Client: The target is the N6-adenine-specific methylase from Synergistales: MRKTSSKVLLALFNAIGDISGRSFLDLFSGSGQIAREAWARGARPVVAVEADKASCANLRSLCRDREGLEVVCMDVRRALPKLAKGGYEFSVIFADPPYEYGWIGWLLSSLPKYDLLLKPDGLLVLERSKREDLPLPLEGWNLYKERSYGDTVLSFLCRGEGSPKEEK

The starting nanobody is: QVQLQESGGGLVQAGGSLRLSCAASGTISKYYAMGWYRQAPGKEREFVATITSRGYTDYADSVKGRFTISRDNAKNTVYLQMNSLKPEDTAVYYCAVKRVLREEPSYWGQGTQVTVSS

Modelled complex:
Amino acid sequence: MRKTSSKVLLALFNAIGDISGRSFLDLFSGSGQIAREAWARGARPVVAVEADKASCANLRSLCRDREGLEVVCMDVRRALPKLAKGGYEFSVIFADPPYEYGWIGWLLSSLPKYDLLLKPDGLLVLERSKREDLPLPLEGWNLYKERSYGDTVLSFLCRGEGSPKEEK
Amino acid sequence: QVQLQESGGGLVQAGGSLRLSCAASGTISKYYAMGWYRQAPGKEREFVATITSRGYTDYADSVKGRFTISRDNAKNTVYLQMNSLKPEDTAVYYCAVKRVLREEPSYWGQGTQVTVSS
């Protein structure tokens, strides 16, 4: 599992700003580096989703004593509807999907379908390779900011007008 | 730190109805579901129904169309309306509270007996 450099990690949380008391979802969590940092900075609840059973078992062990940090061992396609039905709403959703599997396009099309899962004022942050372009057009999304760190790009998106749940 | 108190069990003739109630003491986070499981003599405990804080329900196939789960958030109480009861519905019914993201319930009630006579 890929680890985020210390510089990228700090830049991510500086760009997100104060997350104390705010809800945070870490999709494709891997070692849980992002989720654990969000928790340490006061995000609550923090939910980390990881599909690989061995990685998820390690993550659960690391997070056992961290109240408000919950580990979900399942595929993101199954986790999103479960979270939505359970009443979860997130101020920040972070995703660092495996490259070249079409996950970015899937996330952008699927997240708006899940009822308030990303709060109206919430932020979706995608970690991607600079060689993997965002799909265009970004229907339902506004690209707020991008930052490049070597071959890594952080894309910061917010919900656009006409989301599946609400119309303005 | 949640205690669950079931009520409403009893003896009923086949085709009849019963309404089970389960009151929870303490605060239940919106990230928990409440539900019912049952255990017949000599069998494993089985899922009956759950309801989330948003009101999404799920039912075992064997009870769909006959049982209805509901909740009163103000009273921290979940209800199971059981209609068209059959002898095979005879079991101890357990109230349970489960974190939505976990498979196993976190808290169990003591159970209430439901007996359906032919």
């Amino acid at each position: 599992m890929r680890k985020t450099s210390s510089k990228v990690l700090l830049a991510l949380f500086n760009a997100i700003g104060d997350i104390s008391g705010r809800s945070f979802l870490d999709l494709f969590s891997g070692s849980g580096q992002i989720a654990r940092e969000a928790w340490a900075r006061g995000a609550r609840p923090v939910v980390a989703v990881e599909a690989d059973k061995a990685s998820c078992a390690n993550l659960r062990s690391l997070c056992r004593d961290r109240e408000g940090l919950e580990v979900v061992c399942m595929d993101v396609r199954r986790a999103l509807p479960k979270l939505a039905k359970g009443g979860y709403e997130f101020s920040v959703i972070f995703a660092d999907p495996p490259y070249e599997y079409g996950w970015i396009g899937w996330l952008l099309s699927s997240l708006p379908k899940y009822d308030l899962l990303l709060k109206p004022d919430g932020l979706l942050v995608l970690e991607r390779s600079k060689r993997e372009d965002l799909p265009l057009p970004l229907e339902g999304w506004n690209l707020y900011k991008e930052r490049s760190y070597g071959d890594t790009v952080l894309s910061f998106l917010c919900r656009g007008e006409g989301s599946p749940k609400e119309e303005k | 730190q949640v205690q669950l108190q079931e009520s409403g069990g009893g003896l009923v003739q086949a085709g009849g109805s019963l309404r089970l109630s389960c009151a929870a003491s303490g605060t239940i986070s919106k990230y928990y579901a409440m539900g019912w499981y049952r255990q017949a003599p000599g069998k494993e405990r089985e899922f009956v129904a759950t309801i989330t804080s948003r009101g999404y329900t799920d039912y075992a196939d064997s009870v769909k169309g006959r049982f209805t789960i509901s909740r009163d958030n103000a009273k921290n109480t979940v209800y199971l309306q059981m209609n068209s009861l059959k002898p095979e519905d005879t079991a101890v019914y357990y109230c349970a509270v489960k974190r939505v993201l976990r498979e196993e319930p976190s808290y169990w009630g003591q159970g209430t007996q439901v007996t359906v006579s032919s």

Consultant: Every structure and binding outcome here is a computed prediction, not a measurement.

Client: What does Tyr56Glu do in the binder's CDR2, numbering sequentially along each chain?

Consultant: Tyr56 rests against the target's Lys85. With glutamate, predicted affinity falls, so the starting design remains the incumbent. The variant cannot be placed reliably on the target. A ring lying along the lysine may be worth more than an opposite charge.

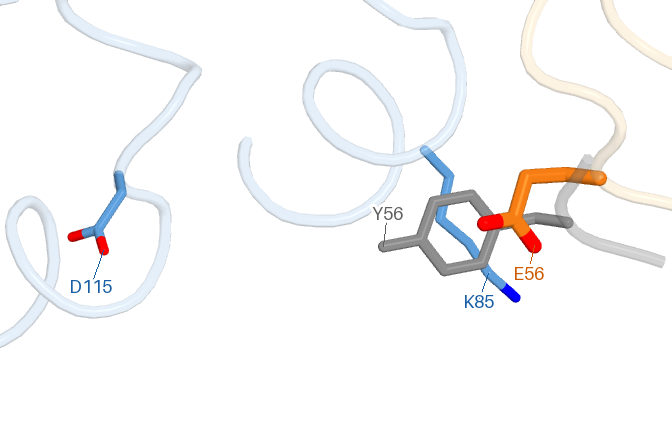
Tyr56Glu, with the old side chain gray, the new one orange, and target Lys85 and Asp115 blue. The close-ups each come from a single predicted structure, whose polar contacts are dashed; the text counts only contacts that most of the models share.

Client: And Val100Tyr, in CDR3?

Consultant: Val100 touches the target's Gly86. This variant is predicted to bind more weakly and is dropped. No dependable pose emerges, perhaps because a large ring fits poorly so near the target's backbone.

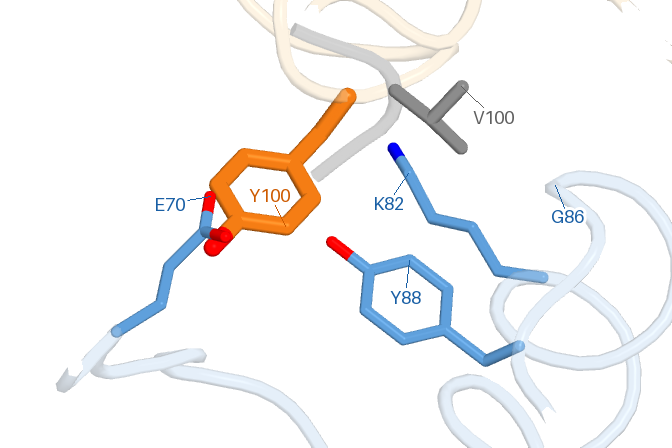
Val100Tyr laid onto the earlier design's pose, with target Glu70, Lys82, Gly86 and Tyr88.

Client: What about Leu101Tyr, next door?

Consultant: Leu101 contacts the target's Val47, Glu70, Val72, Lys82, Leu83 and Tyr88. The modelled interface improves, and this variant becomes the incumbent. Tyr101 keeps Val72 and Leu83 as partners and hydrogen-bonds to Glu70, while binder Arg54 gains contact with target Leu116. Tyrosine probably suits a hydrophobic patch with an acidic edge, offering a ring to one and a hydroxyl to the other.

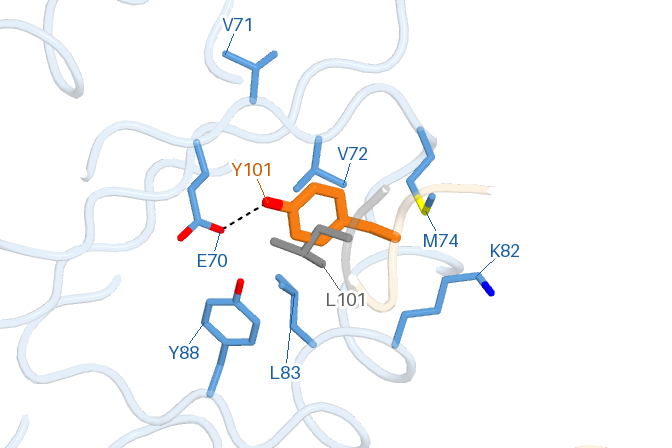
Leu101Tyr among target residues including Glu70, Val72 and Leu83.

Client: How does Tyr31Leu fare, in CDR1?

Consultant: Tyr31 lies against the target's loop residues Pro45, Gly87 and Tyr88. The variant scores far below the incumbent. Its placement is uncertain, but leucine plausibly lacks the broad, flat face needed to cover that surface.

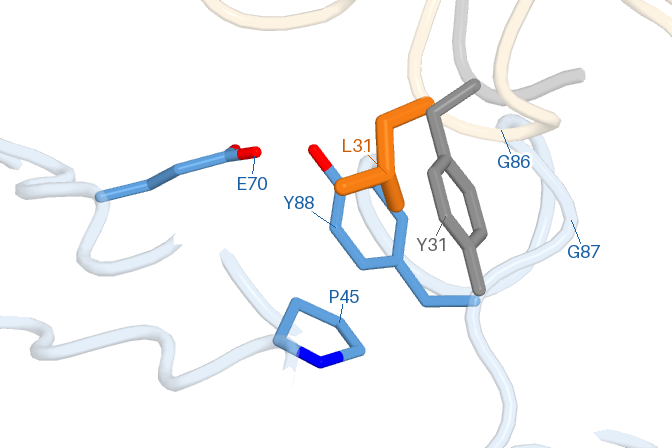
Tyr31Leu near target Pro45, Gly87 and Tyr88.

Client: What happens with Tyr56Arg?

Consultant: This replaces the ring beside target Lys85. Predicted affinity decreases sharply, and Tyr56 stays. The binder finds no convincing position. Arginine could repel the lysine, but since glutamate also loses, the missing ring is the simpler explanation.

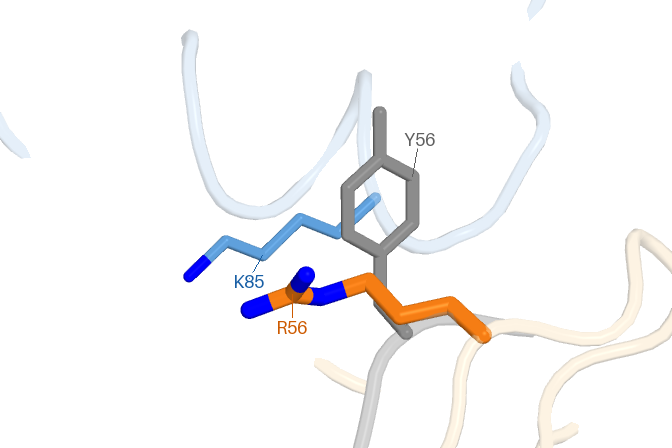
Tyr56Arg beside target Lys85.

Client: And Tyr101Phe?

Consultant: Tyr101 meets target Val72 and Leu83 with its ring and Glu70 with its hydroxyl. With phenylalanine, the binder is predicted to bind far more weakly. There is no trustworthy pose, but only the hydroxyl is removed, which suggests that the hydrogen bond matters greatly.

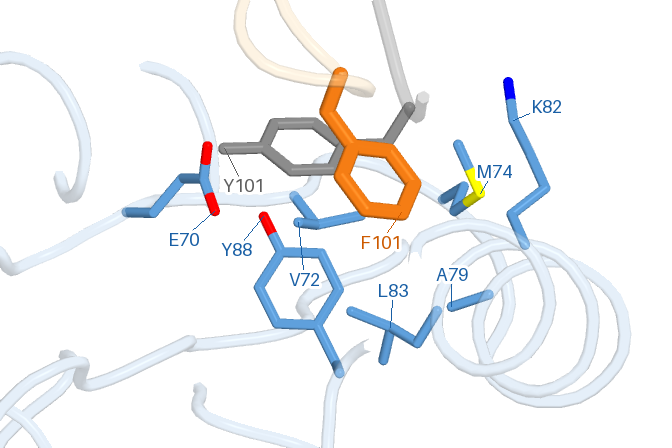
Tyr101Phe with target residues including Glu70, Val72 and Leu83.

Client: What does Ala33Glu do, in CDR1?

Consultant: Ala33 has no consistent contact with the target. Predicted affinity is essentially unchanged, so alanine stays. Glutamate finds no partner either, which may be why the added charge makes little difference.

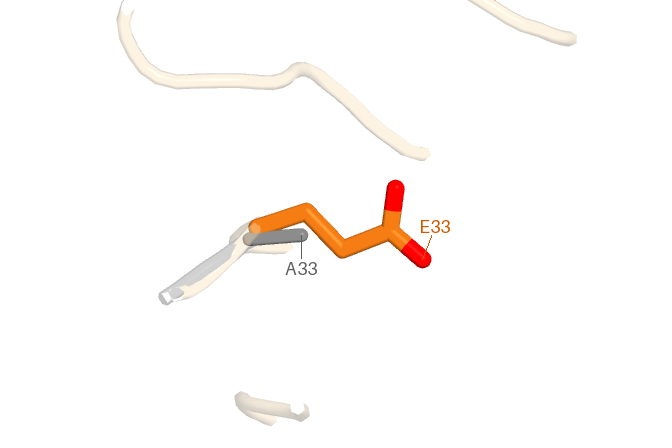
Ala33Glu, with no target residue close enough to draw.

Client: How about Val100Glu?

Consultant: The valine sits against target Gly86. The modelled interface deteriorates, and the swap is not kept. Glu100 touches target Lys82, Lys85 and Gly86 but forms no salt bridge. Binder Arg54 also trades its hydrogen bond to the backbone of target Ala84 for bonds to the backbone of Gly87 and Tyr88. Partly burying an unpaired charge may cost more than the added contacts return.

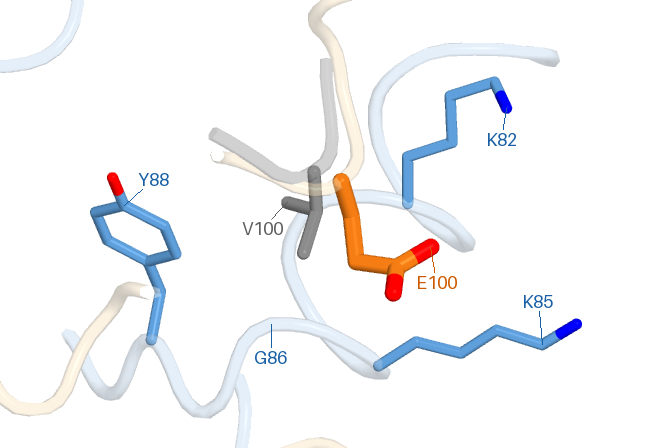
Val100Glu with target Lys82, Lys85, Gly86 and Tyr88.

Client: And Arg54Phe, in CDR2?

Consultant: Arg54 hydrogen-bonds to the backbone of target Ala84 and leans on Gly87 and Leu116. Predicted affinity falls steeply, so arginine is retained. The complex is poorly defined, possibly because phenylalanine's side chain cannot donate a hydrogen bond to that backbone.

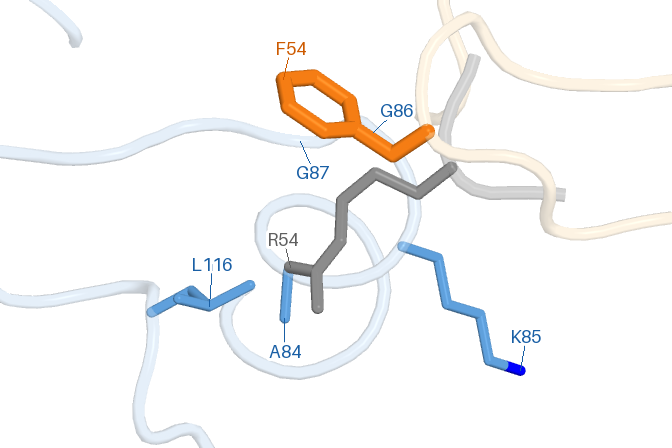
Arg54Phe near target Ala84, Gly87 and Leu116.

Client: What comes of Arg99His, in CDR3?

Consultant: Arg99 forms a salt bridge with target Glu70. The variant scores far below the incumbent and has no reliable binding arrangement. Histidine is shorter and mostly neutral, so it probably cannot maintain that bridge.

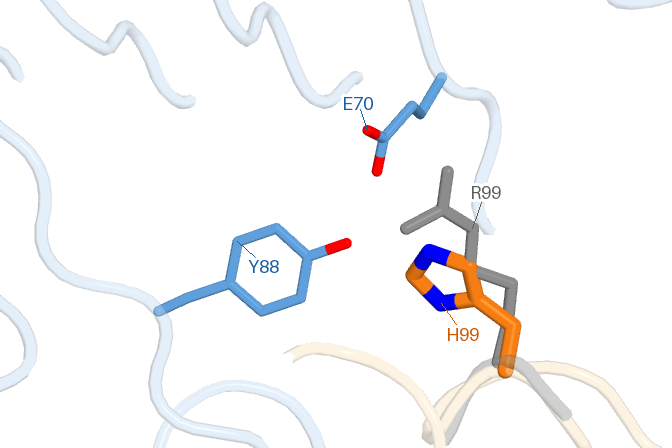
Arg99His with target Glu70 and Tyr88.

Client: What about Ser29Asp, in CDR1?

Consultant: Ser29 makes no lasting contact with the target. Predicted affinity rises, and Asp29 joins Tyr101 in the incumbent. The aspartate lies near target Glu70, where like charges would ordinarily repel, so the contacts do not explain the gain.

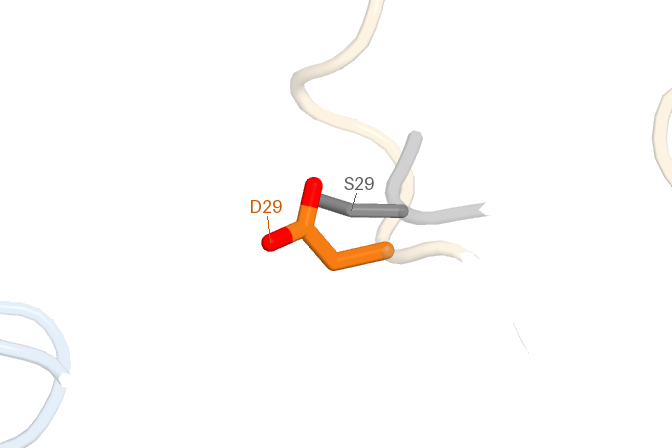
Ser29Asp, with no target residue near enough to be drawn.

Client: With Asp29 in place, what does Tyr31Leu do?

Consultant: Tyr31 still covers target Pro45, Gly87 and Tyr88. The modelled interface deteriorates greatly. Leu31 reaches Gly87 and Tyr88 but misses Pro45, while binder Val100 loses target Lys82 and binder Tyr101 loses target Leu83. The ring at 31 may therefore help seat CDR3 as well.

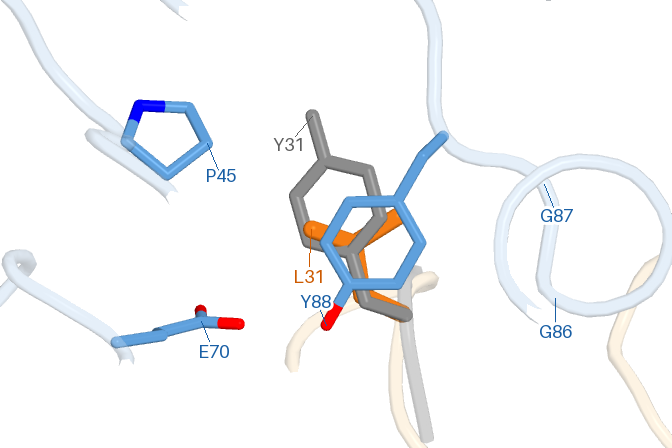
Tyr31Leu with target Pro45, Glu70, Gly86, Gly87 and Tyr88.

Client: And Tyr101Glu?

Consultant: The tyrosine bonds to target Glu70 and nestles against it, Val72 and Leu83. This variant is predicted to bind much more weakly. Its pose is unresolved, but glutamate would presumably set acid against acid while giving up the ring's hydrophobic contact.

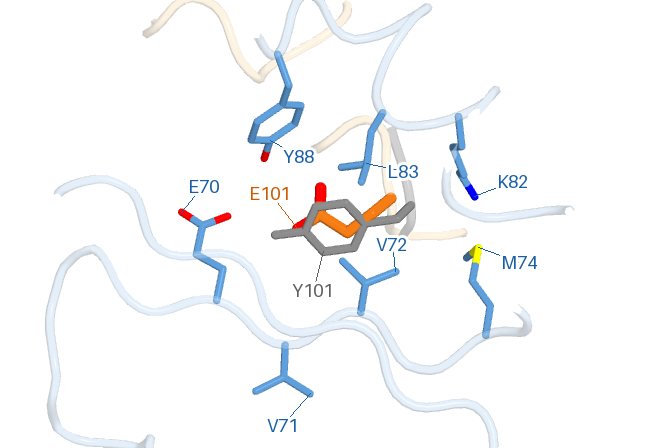
Tyr101Glu among target residues including Glu70, Val72 and Leu83.

Client: How does Tyr31Gly fare?

Consultant: It removes the side chain spanning target Pro45, Gly87 and Tyr88. Predicted affinity decreases by a wide margin. Gly31 only grazes target Gly86 and Tyr88, and the binder's Thr52 and Val100 lose touch with target Gly86 and Lys82, respectively. A new hydrogen bond from binder Arg99 to target Tyr88 apparently cannot make up for the ring.

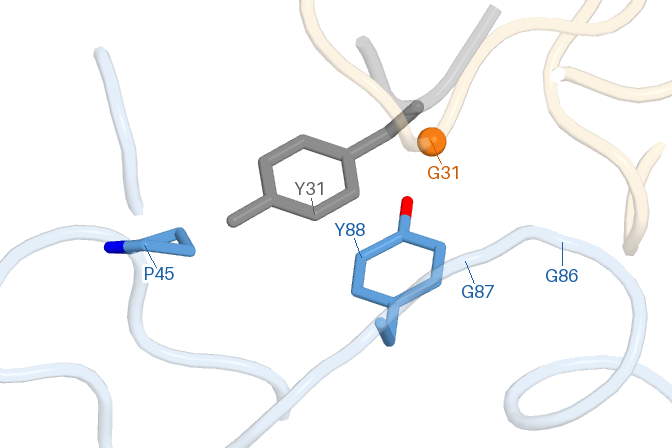
Tyr31Gly with target Pro45, Gly86, Gly87 and Tyr88.

Client: What happens with Tyr101Asn?

Consultant: Tyr101 engages target Glu70, Val72 and Leu83. With asparagine, the design scores far below the incumbent, and no clear pose results. Asparagine can donate hydrogen bonds, but it is probably too short and polar to reach Glu70 while covering the hydrophobic pair.

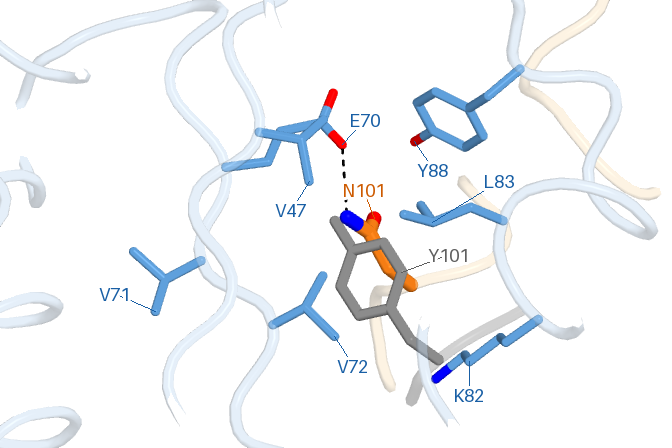
Tyr101Asn near target Val47, Glu70, Val72 and Leu83.

Client: And Arg99Val?

Consultant: The arginine pairs with the charge of target Glu70. Predicted affinity falls a long way, and Arg99 stays. The variant cannot be positioned with confidence. As with histidine, the likely cause is the loss of a long, positive side chain.

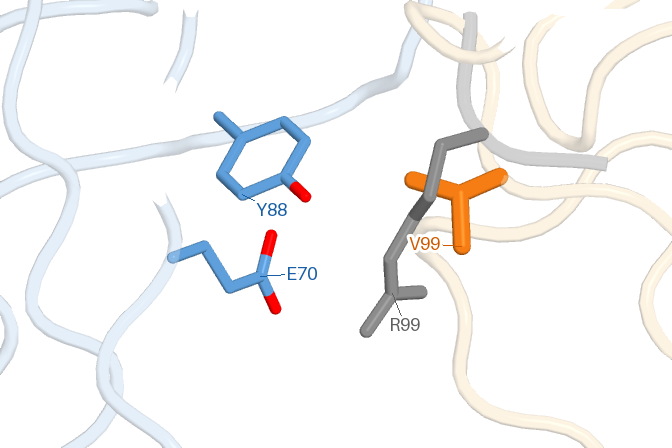
Arg99Val with target Glu70 and Tyr88.

Client: What does Asp58Asn do, in CDR2?

Consultant: Asp58 has no stable partner on the target. The variant is predicted to bind more tightly and becomes the incumbent. The swap removes a negative charge with little change in shape, but Asn58 has no partner either, so the contacts leave this result unexplained.

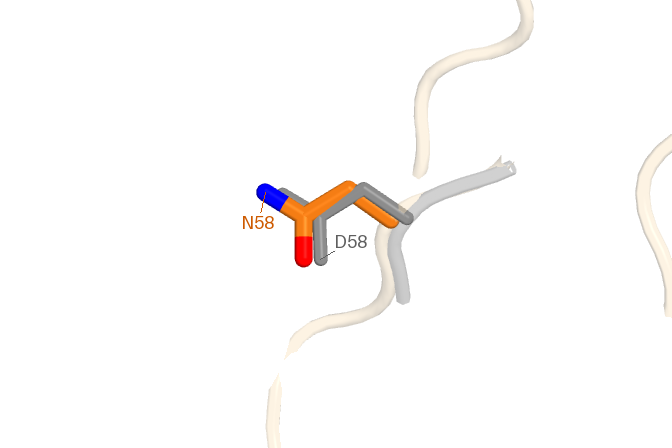
Asp58Asn, with no target residue close enough to show.

Client: With both Asp29 and Asn58 present, how does Tyr31Leu fare?

Consultant: Tyr31 again rests on target Pro45, Gly87 and Tyr88. The modelled interface deteriorates severely, so tyrosine stays. No dependable pose is found. Leucine loses in each background, which suggests that the need for a ring comes from the target surface itself.

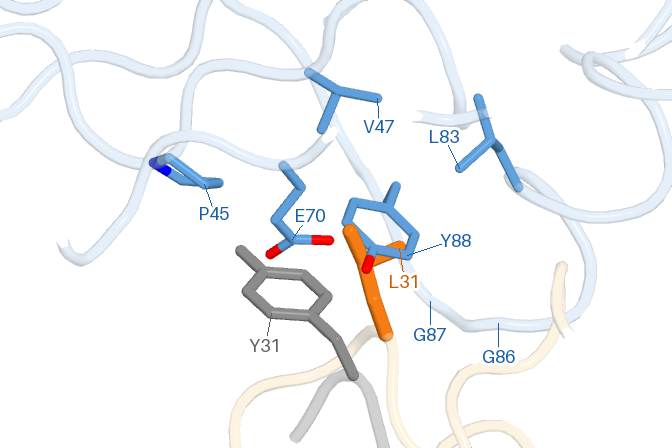
Tyr31Leu laid onto the earlier design's pose, with target residues including Pro45, Gly87 and Tyr88.

Client: Which design is best overall?

Consultant: Ser29Asp + Asp58Asn + Leu101Tyr scores far above the start, though its interface is predicted with only moderate confidence. Its sequence is: QVQLQESGGGLVQAGGSLRLSCAASGTIDKYYAMGWYRQAPGKEREFVATITSRGYTNYADSVKGRFTISRDNAKNTVYLQMNSLKPEDTAVYYCAVKRVYREEPSYWGQGTQVTVSS

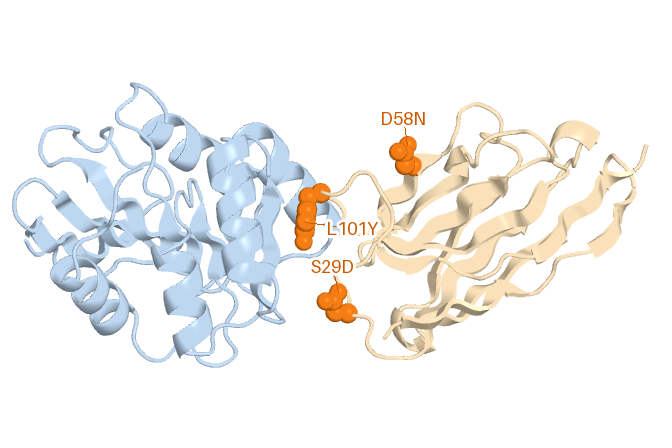
The whole final complex, with the target pale blue, the binder pale orange and the side chains that differ from the start as orange spheres.

Client: So what does this target want from a binder?

Consultant: The predictions favor a binder that engages target Glu70 and the stretch from Lys82 to Glu89, where a helix runs into a loop. At Glu70, they favor the binder's Arg99 for a salt bridge and Tyr101 for a hydrogen bond, with its ring over target Val72 and Leu83. Neither a bare ring nor a short polar group substitutes at 101.

They also favor the broad rings of binder Tyr31, on target Pro45, Gly87 and Tyr88, and binder Tyr56, on target Lys85. In the best design, binder Arg54 bonds to the target's backbone and bridges to Glu89, while the compact binder Val100 fits against target Lys82 and Gly86. Binder Thr52 bonds to the backbone of target Lys85, though no variant tests it.

Asp29 and Asn58 in the binder are favored for reasons the contacts do not reveal. The predictions argue against shrinking Tyr31, giving up the arginine at 54 or 99, putting either charge at 56, and placing a bulky ring or an acid at 100.